Substitutions in a minibinder against a tetratricopeptide repeat protein

The target was a tetratricopeptide repeat protein from Pseudomonadota.

Target sequence: MALDPAQLGQAIAYLERGDWRAAHEIVQKDENSALACWAHGIVHLMEGDLSNARYWYREAGRPFPSDPSVNAELGALRAAARDQ

Starting binder sequence: SEEEKVEKAIANLELLADGVENEEDKKALEETVEEIEAGGEKAYDVLMAAAKNDDFNEVVDEVAEELENDPEMARVVEEFQAVANAVLKKVYH

Folding the sequences together gives this model.
């Protein structure tokens, strides 16, 4: 079940406010699209579950950051979401 | 199948160990292959434990960076990562 752009934007907004639990409820509905998987990876970075985050980064086709910065990843995700 | 995933994982890890120049990473990959092969009927469980292991995943990330400019080896990294995720599909959500 693919997220539409408004749902993805809502998940990103929750992450920008630090509410990874609310973002998780949204992104877990889409296990396949690259941006949803990337957002899902950031959920688990924020949670502190690095093994789970790495799994979703691989599903997203994105390199897992060696020194993860949630703010840097969110900025990149927001920019990518605007282009699509 | 589990057996097919184990076979693919071993083949990919052996190719990566042959291709990587960093001796510590090469040894880590070789040791992981040995652990999986020693697992016998539990080889799939050993592979799953390796795929969850933070130290092992750091090795894979370093190997991926070293080999990123070799297209053939970059494909082997991607294939291994796909097998690792397939093994973990029911674990993470």
């Amino acid at each position: 079940m693919a997220l539409d752009p408004a749902q993805l934007g809502q998940a990103i907004a929750y992450l920008e406010r630090g509410d990874w639990r609310a973002a998780h409820e949204i992104v877990q509905k889409d296990e396949n699209s690259a941006l949803a998987c990337w957002a899902h990876g950031i959920v688990h970075l924020m949670e502190g579950d690095l093994s789970n985050a790495r799994y979703w980064y691989r599903e997203a086709g994105r390199p897992f950051p060696s020194d993860p910065s949630v703010n840097a990843e969110l900025g990149a995700l927001r920019a990518a979401a605007r282009d699509q | 199948s589990e057996e097919e995933k184990v076979e693919k994982a071993i083949a990919n890890l052996e190719l990566l160990a042959d291709g990587v120049e960093n001796e510590e990473d090469k040894k880590a990959l070789e040791e992981t292959v040995e652990e999986i092969e020693a697992g016998g009927e539990k080889a799939y469980d050993v592979l799953m434990a390796a795929a969850k292991n933070d130290d092992f995943n750091e090795v894979v990330d370093e190997v991926a960076e070293e080999l990123e400019n070799d297209p053939e080896m970059a494909r082997v990294v991607e294939e291994f990562q796909a097998v690792a995720n397939a093994v973990l599909k029911k674990v993470y959500h």

Nothing was measured in a lab, so every structure and outcome here is a computed prediction.

Round 1. Applied to the starting binder, K52E+D61K was predicted to be detrimental to binding. The binder's K52, in helix 3, had made a backbone hydrogen bond to the target's S51, and its D61, in helix 4, had formed a salt bridge with the target's R54. The variant could not be placed on the target with confidence. A lysine facing an arginine would replace attraction with repulsion, a plausible cause, although both charge reversals were tested together. The starting design remained the parent sequence, the best so far and the basis for the next round.

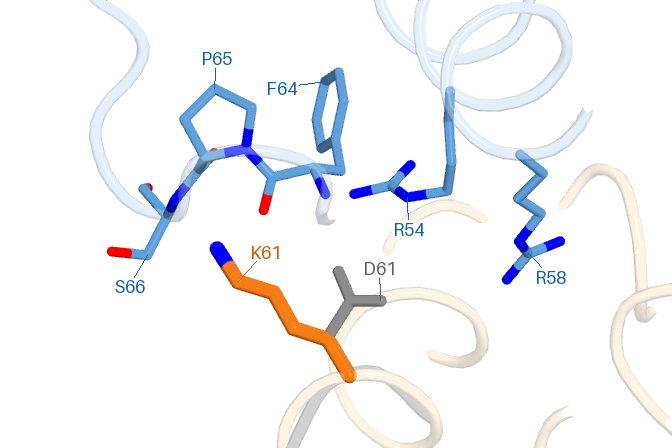
D61K near the target's R54, R58 and F64, with the variant laid onto the parent's pose, the old side chain gray, the new one orange and target residues blue. Each close-up shows one of several predicted models, with close polar atoms joined by dashes; only those that persist from model to model count as bonds in the text.

Round 2. With D54L+Q81L, the binder was predicted to hold the target more loosely. Its D54, in helix 4, had hydrogen bonded to the target's S51, while its Q81, in helix 5, had rested against the target's R58. No reliable binding mode emerged for the variant. Leucine's side chain cannot hydrogen bond, so it may have suited this polar surface poorly at one or both positions. The pair was dropped.

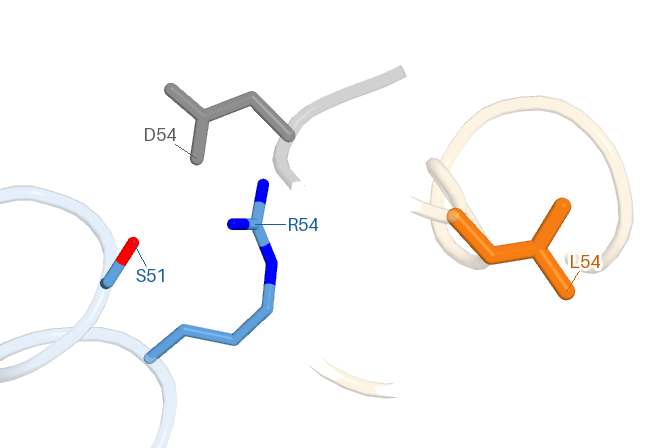
D54L beside the target's S51 and R54, with the variant superimposed on the parent's pose.

Round 3. Between the parent sequence and the D61S variant, the better predicted binder was the parent. This substitution isolated the binder's D61, and without it the model no longer settled on a dependable complex. Serine is short and uncharged and cannot reproduce the salt bridge to the target's R54, which suggested that a negative charge mattered here. D61 was retained.

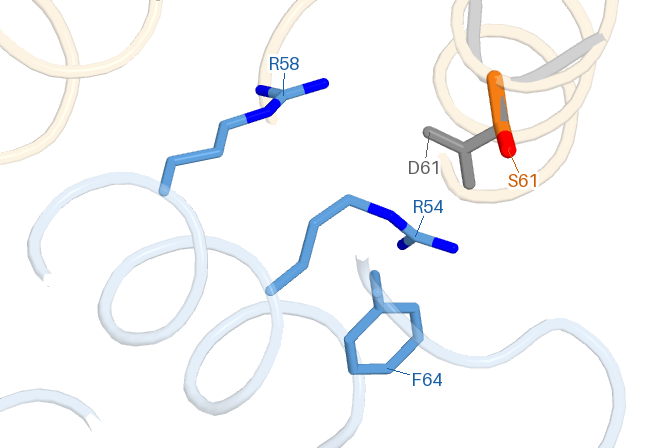
D61S with the target's R54, R58 and F64, the variant overlaid on the parent's pose.

Round 4. When it came to K52A+Y92T, predicted binding got worse. The binder's Y92, in the loop at its C-terminal end, had lain against the target's S51, N52 and Y55. The variant's placement was too uncertain to show what threonine did there. The bond from the binder's K52 to the target's S51 used the backbone, which alanine also has, so its loss could not be assumed. Neither substitution could be singled out, and neither was kept.

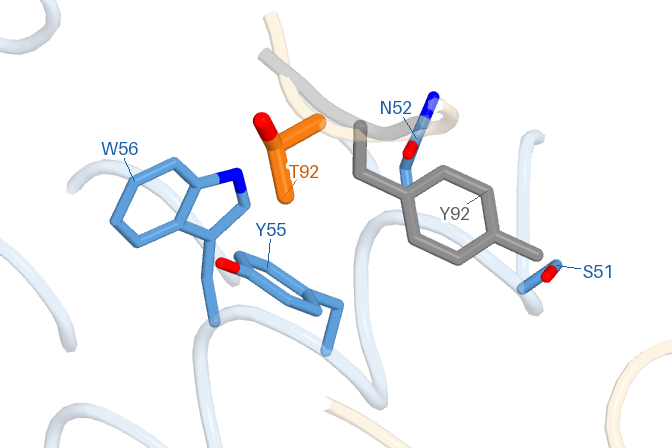
Y92T near the target's S51, N52, Y55 and W56.

Round 5. D61M+Y92L was predicted to harm binding. Hydrophobic side chains replaced both the binder's acidic partner for the target's R54 and its tyrosine beside the target's Y55, and no trustworthy pose resulted. Methionine can lie along an arginine but cannot balance its charge. Since losing the acid had been enough to set back round 3, this result said little about leucine at 92. The parent sequence stood.

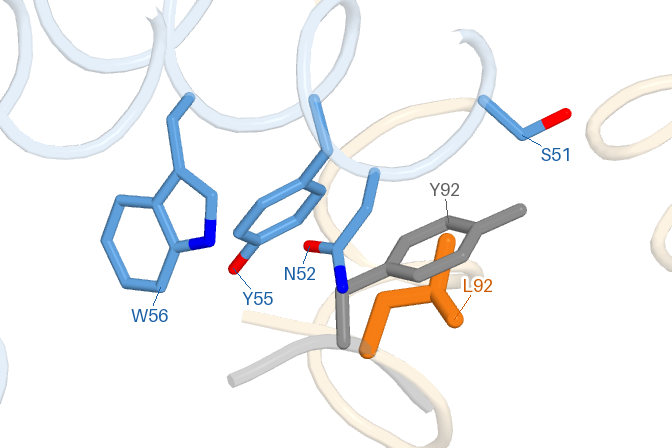
Y92L near the target's S51, N52, Y55 and W56, with the variant laid onto the parent's pose.

Round 6. The N57W+Y92S variant was expected to bind more loosely than the parent sequence. The binder's N57, in helix 4, had engaged two target arginines, packing against R54 and hydrogen bonding to R58. The model gave no firm arrangement for the variant. Tryptophan is much bulkier and lacks asparagine's acceptor oxygen, so it may have fitted badly between them, though the serine replacing the binder's Y92 could also have contributed. Both were discarded.

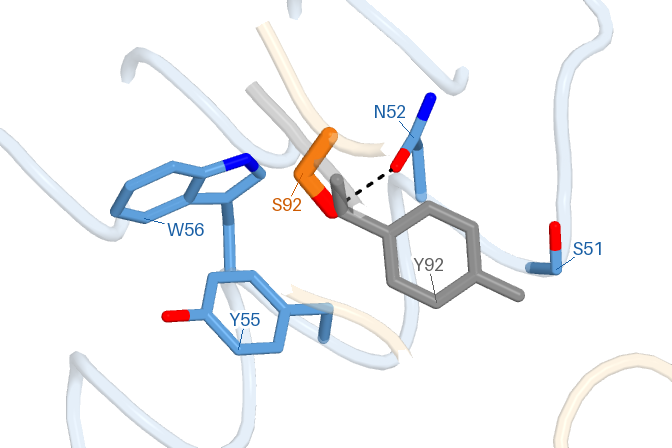
Y92S with the target's S51, N52, Y55 and W56.

Round 7. Of the parent sequence and the K89L variant, the parent was the stronger binder in the prediction. The binder's K89, in helix 5, had only grazed the target's Y55, yet replacing it left the complex poorly defined. That marginal contact did not explain the result, and the lysine stayed.

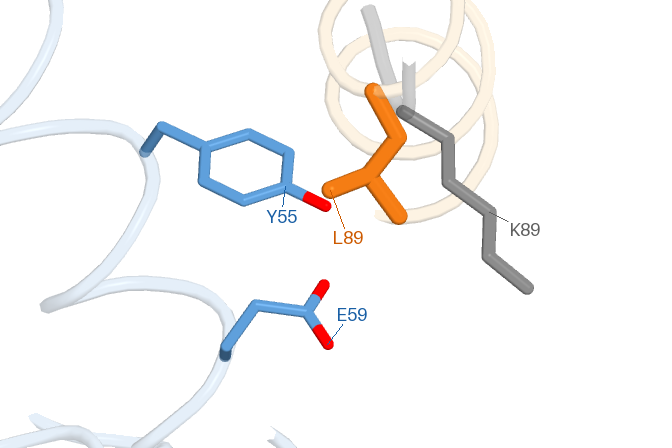
K89L near the target's Y55 and E59, with the variant superimposed on the parent's pose.

Round 8. With D54S+D61R, computed binding declined. The substitutions removed two acids from the binder's helix 4, one that had bonded to the target's S51 and one paired with the target's R54, and the variant found no convincing pose. An arginine at 61 would bring positive charge toward the target's R54 and R58. That fitted rounds 1 and 3, but left the effect of serine at 54 unresolved. The parent sequence was unchanged.

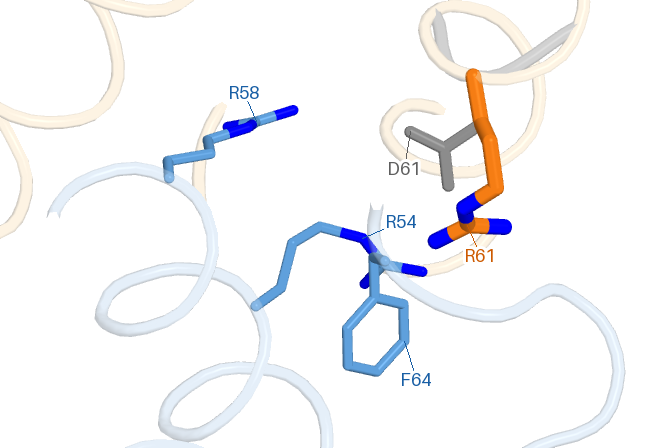
D61R facing the target's R54, R58 and F64, the variant overlaid on the parent's pose.

Round 9. Applied to the parent sequence, D61E+K89E was predicted to be unfavorable for binding. Glutamate preserved the charge that had paired the binder's D61 with the target's R54, whereas the binder's K89, at the edge of the target's Y55, had its charge reversed. The resulting complex was too uncertain to read. An acid at 89 might be repelled by the target's nearby E59, but the two effects could not be separated, and the pair was set aside.

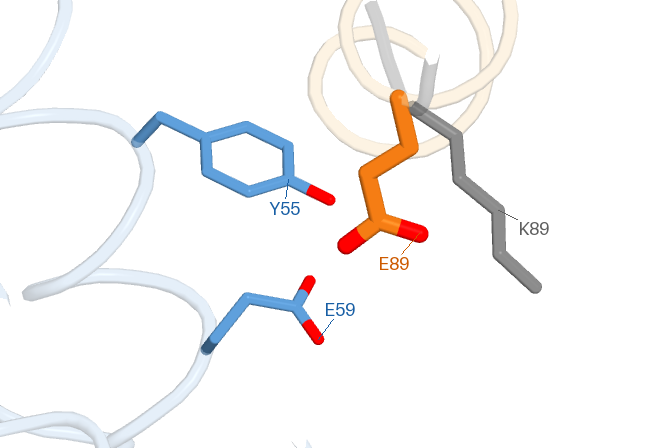
K89E near the target's Y55 and E59, with the variant laid onto the parent's pose.

Round 10. A11K+Q81Y was predicted to make the binder hold the target more tightly. Binder position 11, in helix 1, had no consistent target contact before or after. The binder's Y81 lay against the target's R58 as glutamine had, and an aromatic ring can pair well with arginine's flat, charged end. Nearby, the binder's D61 gained a salt bridge to that arginine, while its N85 stopped packing against it. Location made Q81Y the likelier contributor, though it was not tested alone. The variant became the parent sequence.

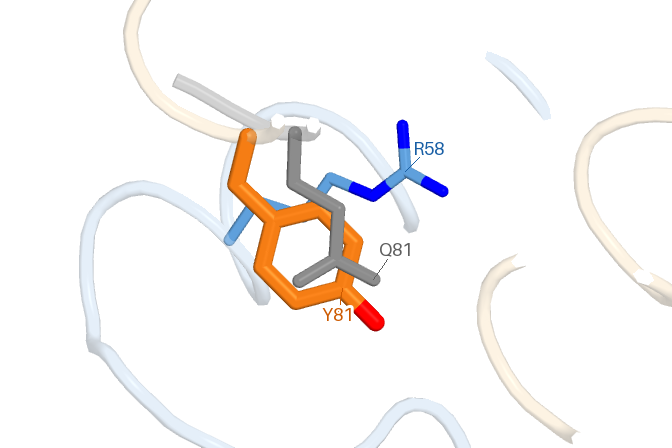
Q81Y beside the target's R58.

Round 11. Between the new parent sequence and the Y81I+N85F variant, the predictions favored the parent by a wide margin. The binder's N85, in helix 5, had packed against the target's Y55 and hydrogen bonded to both that residue's backbone and the target's E59. Phenylalanine can make neither bond, and isoleucine removed the binder's ring from beside the target's R58. The variant had no credible pose. Losing the asparagine's bonds was a reasonable explanation, with a possible further cost at 81. Neither substitution was carried forward.

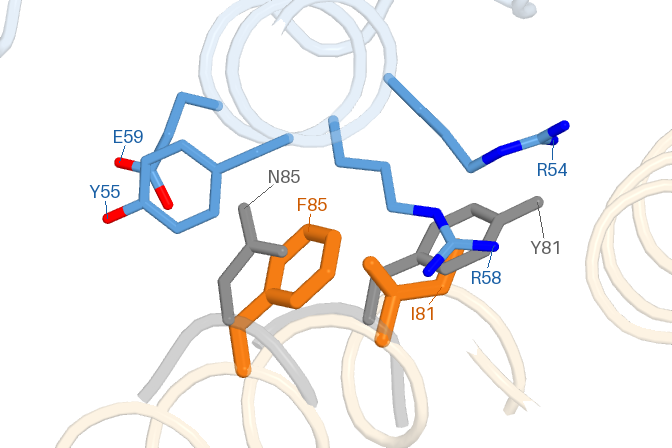
Y81I+N85F with the target's R54, Y55, R58 and E59, the variant superimposed on the parent's pose.

Round 12. As for Y81N+Y92A, predicted binding got better. The binder's N81 still packed against the target's R58, and its A92 kept the contact with the target's Y55 while giving up those with S51 and N52. The binder's N85 now both packed against and hydrogen bonded to the target's R58, and its H93 gained a hydrogen bond to the target's N52. Two interactions disappeared: the salt bridge from binder D61 to target R58, and the backbone bond from binder H93 to target H24. The smaller side chains may have let their neighbors settle more favorably, although neither could be credited separately. Evidently neither tyrosine was essential, and both substitutions entered the parent sequence.

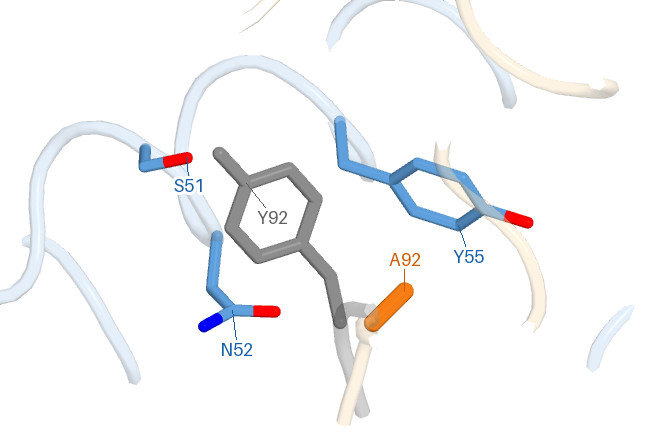
Y92A near the target's S51, N52 and Y55.

Round 13. On its own, D61E was predicted to be strongly beneficial for binding. The binder's E61 kept the aspartate's salt bridge to the target's R54 and added packing against both R54 and the target's loop residue F64. Its extra methylene probably supplied reach and nonpolar surface without sacrificing charge. The same substitution had been part of the setback in round 9, which suggested that K89E or the earlier sequence background had masked its value. E61 was carried forward.

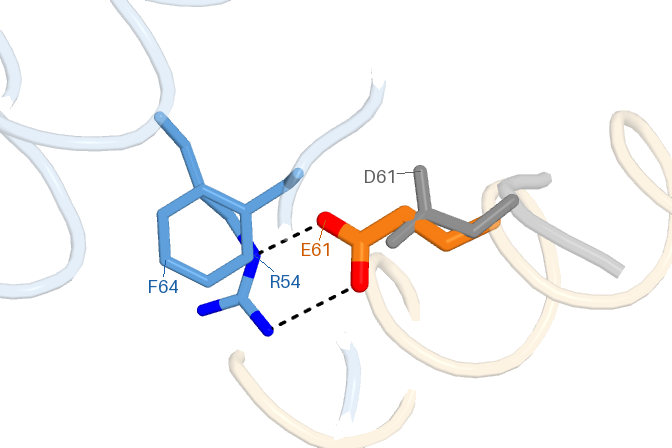
D61E with the target's R54 and F64.

Round 14. With N57D+E61D, the binder was expected to hold the target far more loosely. The binder's N57 had been packing against the target's R54 and bonding to its R58, and returning to aspartate at 61 undid the extension that had reached the target's F64. No well-defined complex was obtained. The reversal alone could plausibly account for much of the loss, so the effect of aspartate at 57 remained uncertain. An extra acid near the arginines did not compensate, and the parent sequence was kept.

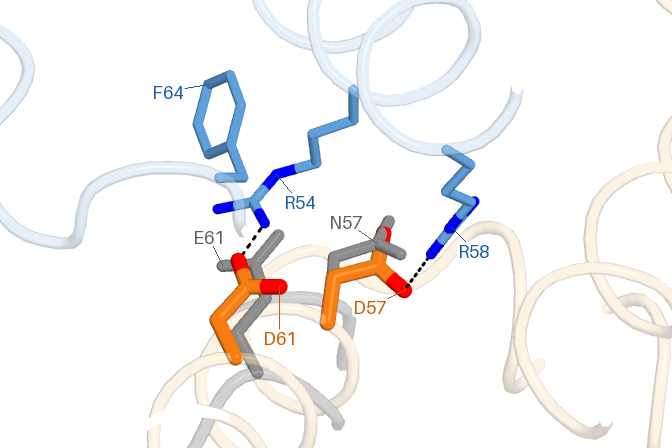
N57D+E61D near the target's R54, R58 and F64.

Round 15. Of the parent sequence and the A84L+V91Y variant, the better predicted binder was the variant. Both positions lay in the binder's helix 5. Its A84 had scarcely reached the target's R58, whereas L84 packed against it, plausibly by covering the nonpolar part of the arginine side chain. Binder position 91 only brushed the target's N52, whether as valine or tyrosine. The contacts pointed toward leucine as the useful substitution, without isolating it. Both joined the parent sequence.

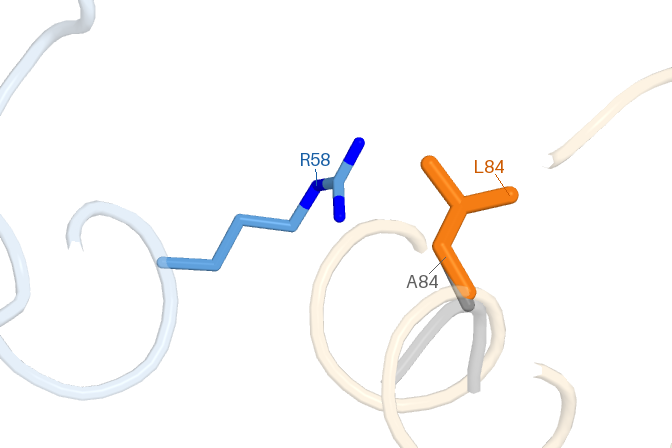
A84L beside the target's R58.

Round 16. When it came to N81V, modelled binding weakened. Valine still packed against the target's R58, but the binder's L84 lost its packing there and its N85 lost its hydrogen bond to the same arginine. The salt bridge that the binder's D54 was by then making with the target's R54 also vanished. A nonpolar side chain branched close to the backbone may have shifted the arginine away from its other partners, so keeping the local contact was not enough. N81 was retained.

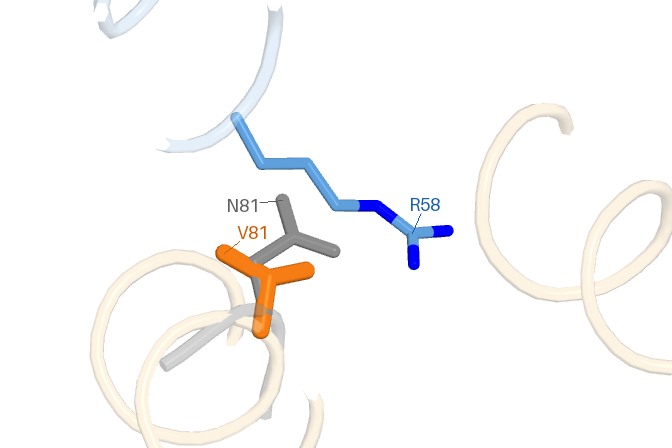
N81V beside the target's R58.

Round 17. N85M+Y91S was predicted to be severely detrimental to binding. The binder's N85 had been hydrogen bonding to the target's R58, E59 and Y55 backbone, as well as packing against Y55 and R58, while its Y91 had only skimmed the target's N52. The variant could not be positioned reliably. Methionine offers packing but cannot replace that polar network, making it the likelier cause. This echoed round 11, although both rounds included a second substitution. The parent sequence stood.

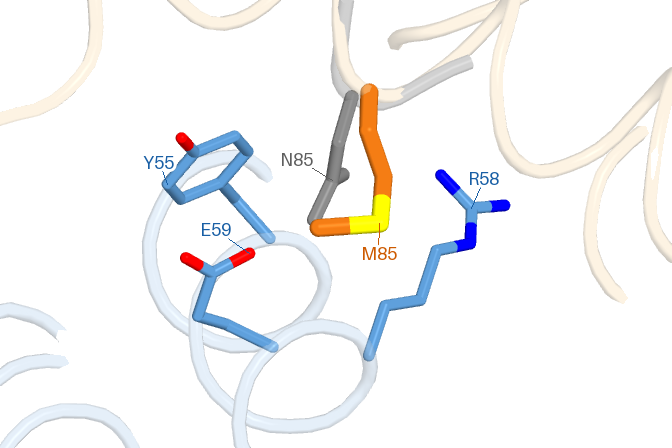
N85M with the target's Y55, R58 and E59.

Round 18. The L88Y+K89R variant was predicted to bind more loosely. The binder's L88, in helix 5, had packed against the target's Y55. Tyrosine kept that contact, extended to the target's S51 and N52, and hydrogen bonded to N52, while the binder's R89 remained as peripheral to the target's Y55 as lysine had been. The target's R58 exchanged its hydrogen bond with the binder's N85 for one with its N81. That exchange may have been costly, but the contacts did not clearly explain the decline, and the broader footprint brought no predicted gain. Neither substitution was kept.

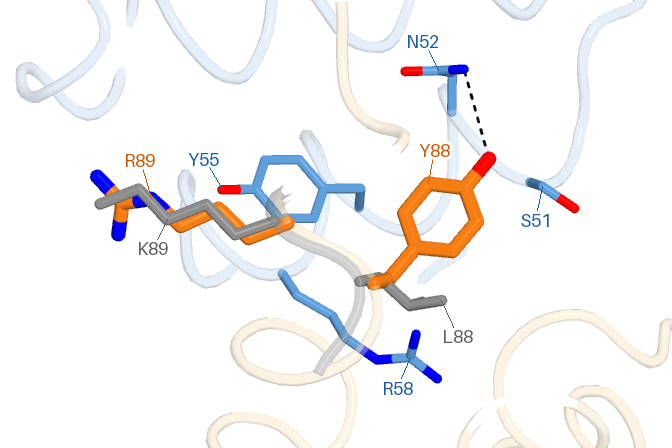
L88Y+K89R with the target's S51, N52, Y55 and R58.

The best design overall was the round 15 variant, which differed from the start by A11K+D61E+Q81N+A84L+V91Y+Y92A. It was predicted to bind far better than the starting binder, with a confidently modelled interface.

Final binder sequence: SEEEKVEKAIKNLELLADGVENEEDKKALEETVEEIEAGGEKAYDVLMAAAKNDDFNEVVEEVAEELENDPEMARVVEEFNAVLNAVLKKYAH

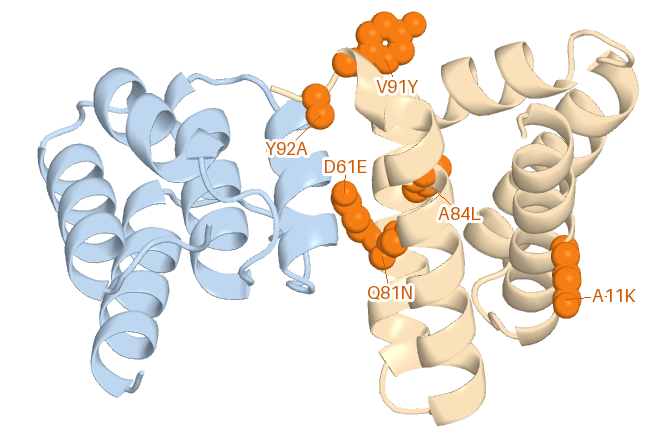
The whole final complex, with the target pale blue, the binder pale orange and the side chains that differ from the start as orange spheres.

The predictions favored a binder whose helices 4 and 5 surrounded the target's R54, Y55 and R58. On helix 4, the clearest preference was glutamate at 61, which paired with the target's R54 and reached its F64. The binder's D54 supplied another salt bridge to that arginine, and its N57 linked the target's R54 and R58. On helix 5, the favored arrangement placed asparagine at 81 and leucine at 84 against the target's R58, asparagine at 85 bonding to the target's R58, E59 and Y55 backbone, and leucine at 88 against the target's Y55. At the binder's tail, alanine sufficed at 92. Its H93, never substituted, made backbone hydrogen bonds with the target's H40, H44, N52 and W56.

The predictions argued against neutral or positive side chains at binder position 61, valine at 81 and leucine at 89. Hydrophobic replacements for the binder's N85 accompanied large predicted losses, and replacements at 54, 57 and 88 also fared poorly, though all of these were tested only in pairs. Overall, the modelled target favored added packing that preserved the salt bridges and hydrogen bonds around its two arginines.